# Mutating a nanobody against a VOC family protein

A loop proline, whose rigid ring offered a surface for nonpolar packing, stood out at this site on a VOC family protein from Streptomycetaceae. All structures and binding outcomes here were computed, and none came from an assay.

Target sequence: MPILKTYARLWADGLDHSLPLLRTLTGAEPDLLFRFHEIELAAIGDFLVIAGPPSERAKYAHASATVVVSDLDELSEALEAAGAVVTTPETASPTGRFLYARHADGAEVEYVEWVPELVRRIVHRSS

Starting nanobody: EVQLVESGGGVVQPGGSLRLSCVASRIDFGLGIFAWYRQTPGNQRDWLATIFVNVLELYADSVKGRFTVSRDNAKNTVYLQMNSLRPEDTALYYCRDLVRGYWGQGTLVTVSS

Backbone model:
């Protein structure tokens, strides 16, 4: 269940509103650009931009981080043992699968298991 | 400039099958990650399937078992095989490059009635 990468979440009306500054600040291009429901998502540096209409992106505003883990089932067991509650069950996505959990202290986090190719490409990059 | 061009859309009867193609140009296709989406008028573009370099495939629950994504790297082409089509599958179908975010222009599928 090791954590592979952590993203700070940012919310925007559109990716074009956020990406220019983030390219400058991180010195990087996005690693991933994809859509899920009414939301466009960009993974860039250590940020995940969640862009879309205010009512749609508000559905995600309660989670403070997106955390990529190596094994979501193992993570889920560790979360439950620590008193966390899964608030959104494991769900398929364009990059793998995810769940949301609320920790005992009230923090809410999205946990993601990427397919191995994305781990290699984004976490363990080769030149 | 990268281009993604979808084709193979048309009119089919419920229960029928259709194969969509997405041809990529001016891209390193062999390292690309591609997804299929669909959109009905006034609605969001819904994710259907993703295909990775190592031919791993992911599917949305709504199409699992009915749709199959595949790729032919020699032809720079991604396919979507759609079986057991239903009226609710009527939509504009798009492919997308998930590394650089490019979209195709779409191909229309109409399941008749």
């Amino acid at each position: 269940m090791p954590i592979l990468k952590t993203y700070a979440r940012l919310w925007a009306d559109g990716l074009d509103h956020s990406l220019p500054l983030l390219r400058t600040l991180t010195g990087a291009e996005p690693d991933l650009l994809f859509r899920f429901h009414e939301i466009e998502l960009a993974a860039i540096g250590d940020f995940l931009v969640i862009a879309g209409p205010p009512s749609e992106r508000a559905k995600y505003a309660h989670a403070s981080a997106t955390v990529v883990v190596s094994d979501l089932d193992e993570l889920s067991e560790a979360l439950e043992a620590a008193g966390a509650v899964v608030t959104t069950p494991e769900t398929a996505s364009p990059t793998g699968r995810f769940l949301y959990a609320r920790h005992a202290d009230g923090a809410e986090v999205e946990y993601v298991e990427w397919v191995p190719e994305l781990v290699r490409r984004i976490v363990h990059r080769s030149s | 400039e990268v281009q993604l061009v979808e084709s193979g859309g048309g009119v089919v009867q419920p229960g029928g099958s259709l194969r969509l193609s997405c041809v990529a140009s001016r891209i390193d296709f062999g390292l690309g990650i591609f997804a299929w989406y669909r959109q009905t008028p006034g609605n969001q573009r819904d994710w259907l399937a993703t295909i990775f370099v190592n031919v791993l495939e992911l599917y949305a629950d709504s199409v699992k078992g009915r749709f199959t994504v595949s790729r032919d790297n020699a032809k720079n082409t991604v396919y979507l095989q759609m079986n057991s089509l239903r009226p609710e599958d009527t939509a504009l179908y798009y492919c997308r490059d998930l590394v650089r975010g490019y979209w195709g222009q779409g191909t229309l599928v109409t399941v008749s009635s």

Numbering ran sequentially along each chain, without an antibody scheme. The proline, target P94, met nanobody W47 and T50. The nanobody's CDR2 loop also covered target T95, V115, E117 and L118, while CDR1 reached R121 and CDR3 engaged L33, F34 and E40. Each step mutated the template, meaning the best design so far, and mutation positions always refer to the nanobody.

Step 1. L to S at position 58 was predicted to diminish binding greatly. This CDR2 leucine had rested against target T95 and V115, and the variant could not be placed reliably. Small, polar serine probably failed to replace that nonpolar packing.

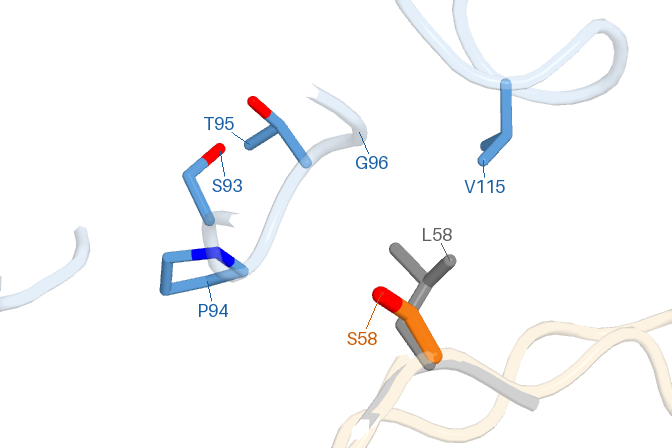
L to S at position 58 is shown near target T95 and V115, with the old side chain gray, the new one orange and target residues blue. Each close-up shows one of several predicted models, with close polar atoms joined by dashes; a bond that most other predictions lack is treated as absent in the text.

Step 2. With L to W at position 31 and D to V at position 97, predicted affinity fell sharply. The backbone of nanobody L31 had hydrogen-bonded to target R121, while D97 had only grazed target L33. No dependable pose emerged, and either added bulk in CDR1 or lost charge in CDR3 could have been responsible.

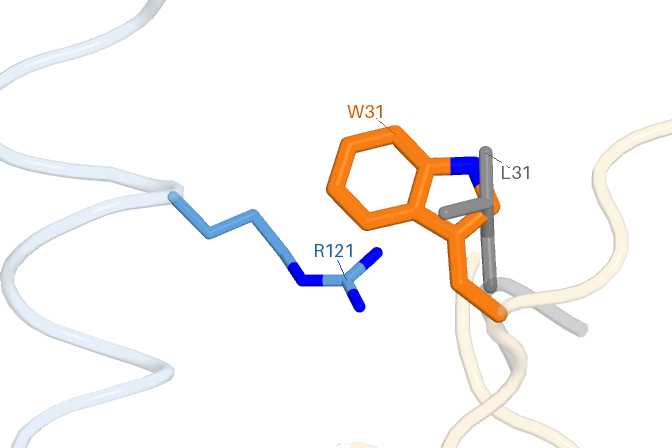
L to W at position 31 appears beside target R121, with the variant laid onto the earlier pose.

Step 3. Y to L at position 59 and V to G at position 99 left predicted binding about the same. Both original residues had touched the target only lightly. The nanobody adopted a different pose, in which the backbone of G99 hydrogen-bonded to target H37 and L59 had no lasting partner. The template was kept.

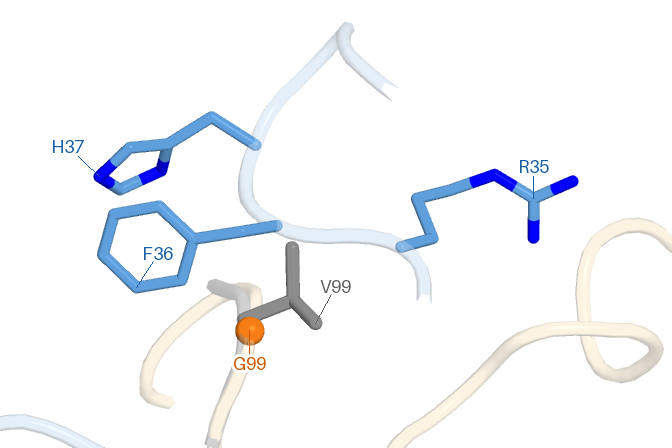
V to G at position 99 is shown near target R35, F36 and H37, with the old binder laid onto the new pose.

Step 4. L to I at position 58 was predicted to boost binding. Leucine had contacted target T95 and V115, whereas isoleucine lay against P94 and T95. Equal in size but branched closer to the backbone, it may have fitted the proline loop more snugly. This variant became the template.

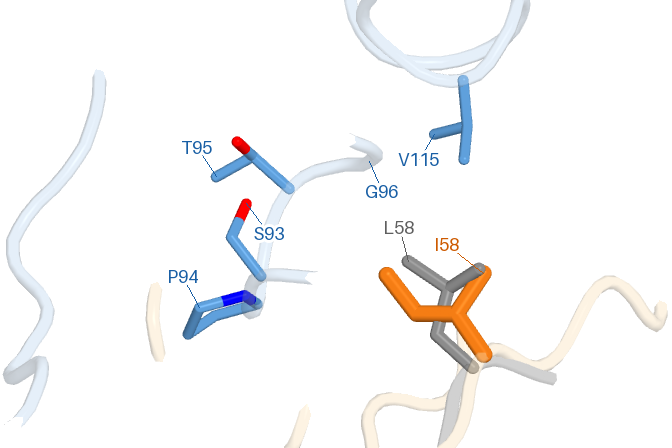
L to I at position 58 appears with target P94, T95 and V115.

Step 5. F to T at position 52 was predicted to destabilize the complex severely. The CDR2 phenylalanine had covered target V115, E117 and L118. Threonine hydrogen-bonded to E117 but lost L118, and nanobody R96 left target F34. The new bond, even with fresh packing by nanobody W47 and N54, apparently could not make up for the ring.

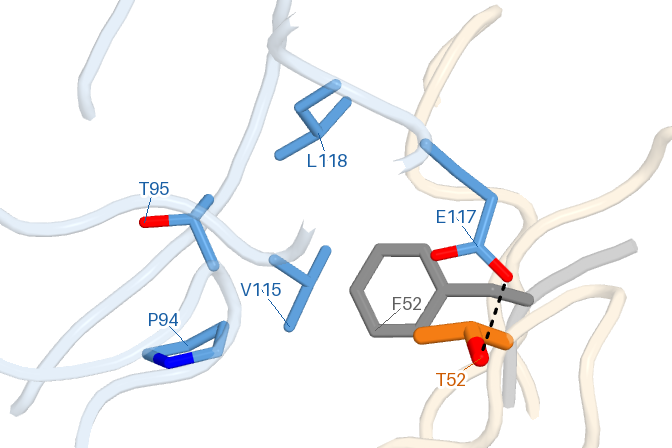
F to T at position 52 is shown against target V115, E117 and L118.

Step 6. Combining L to F at position 31 with F to W at position 52 was predicted to impair binding badly. The original residues had engaged the target helix carrying E117, L118 and R121, but the variant had no trustworthy pose. The larger side chains may have crowded that helix.

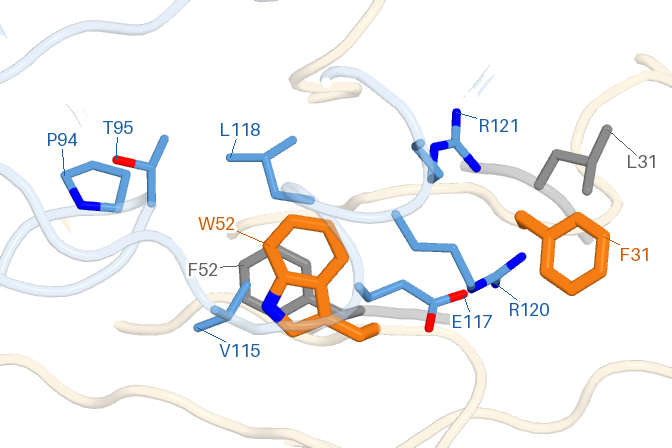
L to F at position 31 and F to W at position 52 appear near target E117, L118 and R121.

Step 7. After I to V at position 33 and V to I at position 99, predicted affinity fell steeply. Nanobody I33 had leaned on target R121, and V99 had skimmed target P30, D31, L33 and R121. Each mutation changed just one carbon, and without a reliable pose, contacts could not explain so large a loss.

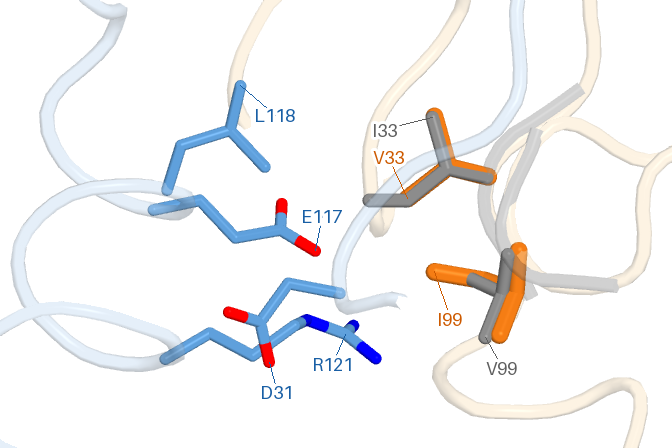
I to V at position 33 and V to I at position 99 are shown near target D31 and R121, with the variant laid onto the earlier pose.

Step 8. I to W at position 58 and Y to W at position 59 were predicted to diminish binding drastically. Nanobody I58 had fitted against target P94 and T95, while Y59 had brushed A92. The variant's placement was uncertain, perhaps because adjacent tryptophans were too bulky for this stretch.

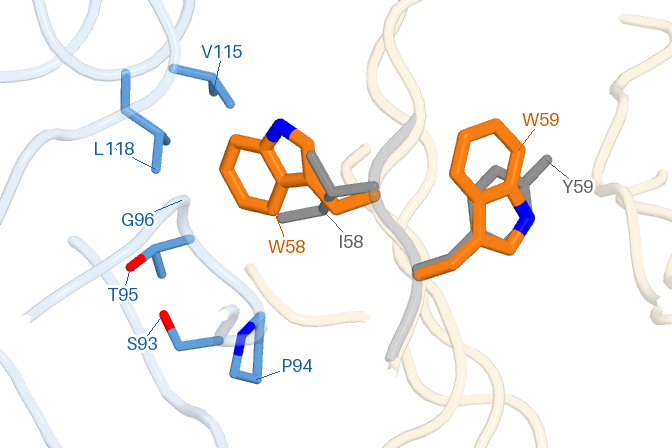
I to W at position 58 and Y to W at position 59 appear by target P94 and T95, with the variant laid onto the earlier pose.

Step 9. F to T at position 52, paired with I to V at position 58, was predicted to impair binding. Threonine again traded target L118 for a hydrogen bond to E117, and the shorter valine made only glancing contacts. Nanobody I33 shifted from target R121 to L118 and Q44 engaged target R35, which may have made the loss milder than in step 5.

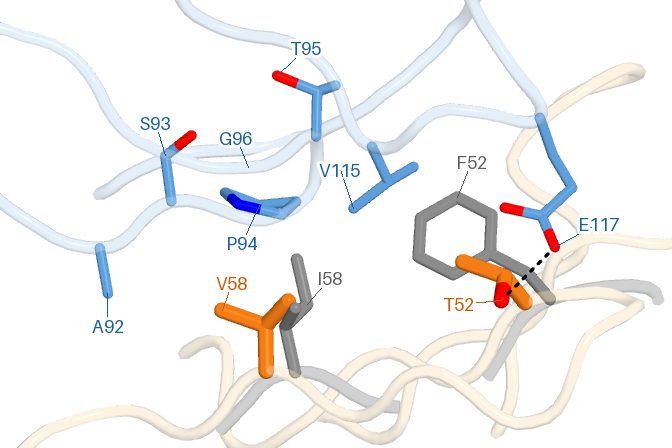
F to T at position 52 and I to V at position 58 are shown with target P94, T95, V115 and E117.

Step 10. With L to R at position 56 and Y to I at position 59, predicted affinity rose. Arginine kept leucine's packing against target V115, plausibly through its long hydrocarbon stem, and isoleucine still only brushed A92. Nanobody R96 lost its packing with target F34. These contacts did not explain the gain, but both mutations entered the template.

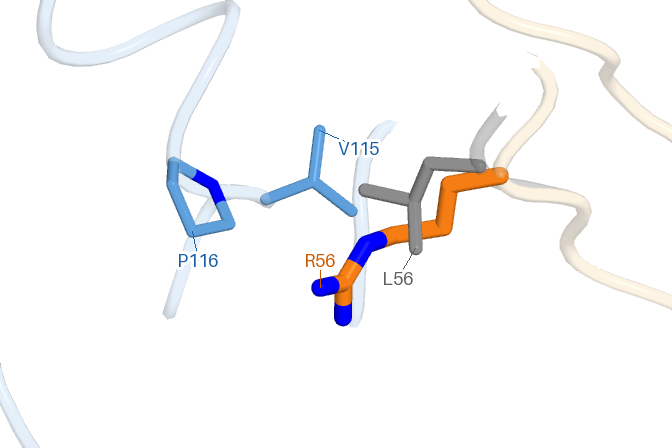
L to R at position 56 appears beside target V115 and P116.

Step 11. V to G at position 55 and L to I at position 98 were predicted to stabilize the complex. Position 55 had no persistent target contact before or after, and isoleucine preserved the backbone hydrogen bond to target L33 and the packing against F34. Glycine may have eased the CDR2 turn, or isoleucine may have favored a strand-like backbone. Both were carried forward.

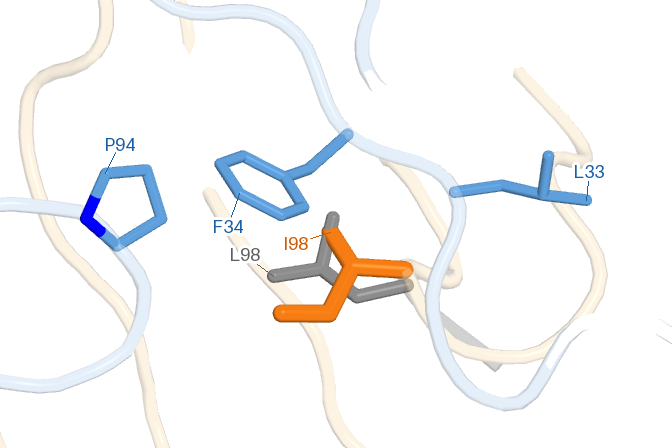
L to I at position 98 is shown with target L33, F34 and P94.

Step 12. T to R at position 50 and F to Y at position 52 were predicted to destabilize the complex greatly. Nanobody T50 had nestled against target P94 and hydrogen-bonded to its backbone, with F52 covering V115, E117 and L118. No convincing pose remained, possibly for lack of room for a long charged chain or an extra hydroxyl.

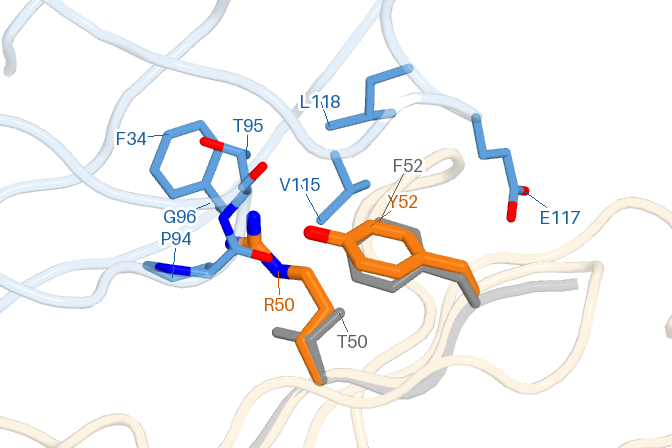
T to R at position 50 and F to Y at position 52 appear near target P94 and L118, with the variant laid onto the earlier pose.

Step 13. Following F to S at position 52 and D to E at position 97, predicted affinity fell far below the template's. Neither new residue held a target contact, and nanobody R56 and I58 lost target V115 and T95, respectively. Because D97 had hardly touched the target, the missing ring seemed the likelier cause, though this step did not isolate it.

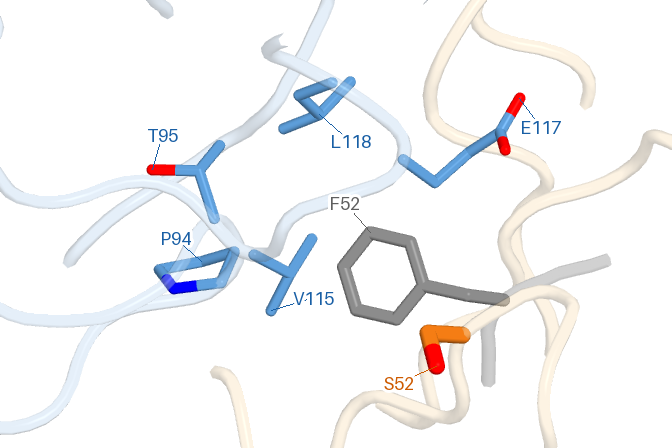
F to S at position 52 is shown with target V115, E117 and L118.

Step 14. T to D at position 50 and I to F at position 98 were predicted to impair binding severely. In an altered pose, aspartate formed a salt bridge with target R23, and phenylalanine lay against P30 and L33. The old residues' hydrogen bonds to the target backbone at P94 and L33 were gone, and the new contacts apparently did not compensate.

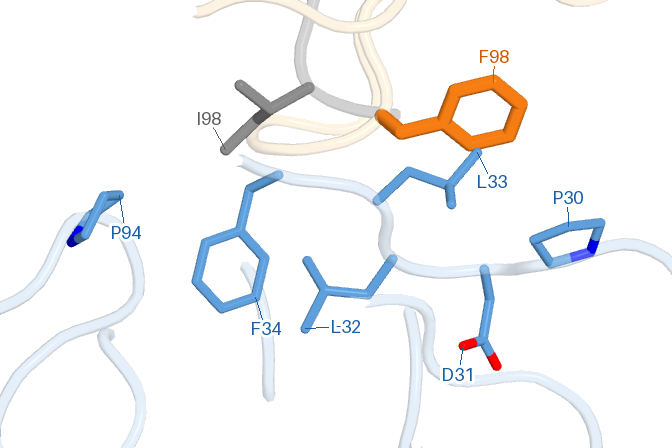
I to F at position 98 appears near target P30, L33 and F34.

Step 15. I to S at position 33 together with F to T at position 52 was predicted to diminish binding sharply. Serine replaced packing against target E117 and R121 with a hydrogen bond to E117, while threonine retained only V115. Nanobody V53 also lost its backbone bond to target E117. Small polar groups seemed poor substitutes for nonpolar cover on this helix.

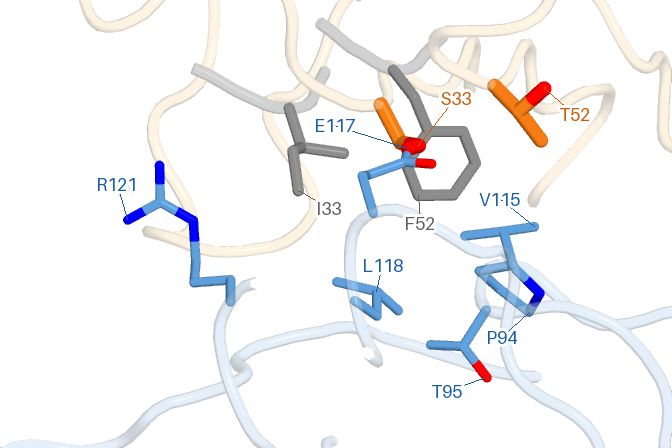
I to S at position 33 and F to T at position 52 are shown with target V115, E117 and R121.

Step 16. I to N at position 58 was predicted to destabilize the complex. In this template, isoleucine had sat against target T95, G96 and V115. Asparagine instead hydrogen-bonded to the backbone of S93 and G96, while nanobody W47 and T50 lost packing with target F36 and P94. The packing was probably worth more than bonds that must compete with water.

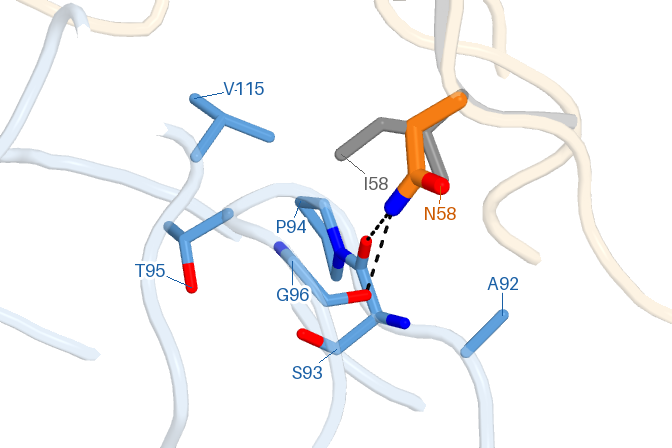
I to N at position 58 appears beside target S93, T95, G96 and V115.

Step 17. I to M at both positions 58 and 59 left predicted affinity essentially unchanged. Nanobody M58 lay against target A92, G96 and V115, and M59 only grazed A92. Flexible, nonpolar methionine seemed an adequate substitute, but the template stayed.

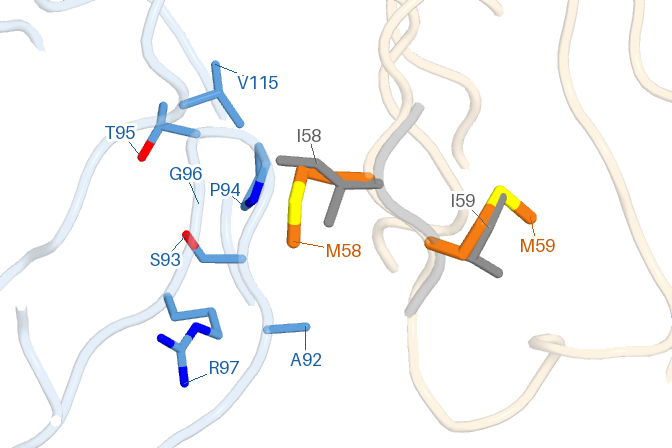
I to M at positions 58 and 59 is shown near target A92, G96 and V115.

The best design came from step 11, with predicted affinity far above that of the start. Its new residues were G55, R56, I58, I59 and I98.

Final nanobody: EVQLVESGGGVVQPGGSLRLSCVASRIDFGLGIFAWYRQTPGNQRDWLATIFVNGREIIADSVKGRFTVSRDNAKNTVYLQMNSLRPEDTALYYCRDIVRGYWGQGTLVTVSS

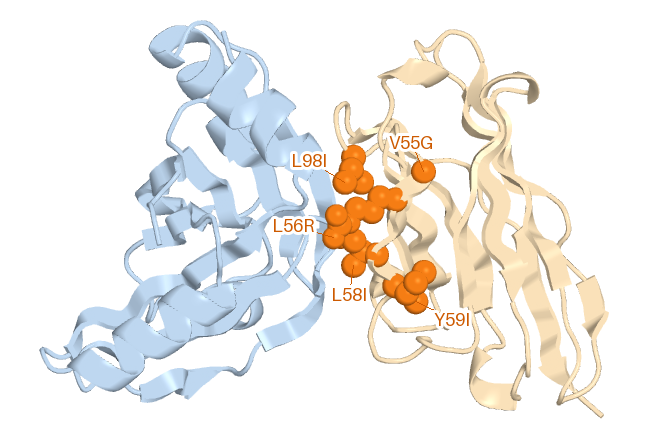
The whole final complex shows the target in pale blue and the nanobody in pale orange, with side chains that differ from the start as orange spheres.

Against this target, the predictions favored phenylalanine at nanobody position 52, over target V115, E117 and L118, and a medium-sized nonpolar residue such as isoleucine at position 58, beside the proline loop. The favored design also kept nonpolar I33 against the target helix, small T50 bonded to the backbone of target P94, and aliphatic I98 along target L33 and F34, although these positions were mutated only alongside others. Nanobody Y37, Q44, W47 and R96, the last forming a salt bridge with target E40, supported the interface but were never varied. Positions 55, 56 and 59 tolerated change. The predictions argued against replacing F52, trading nonpolar packing for polar contacts, and adding bulky aromatic residues at the interface.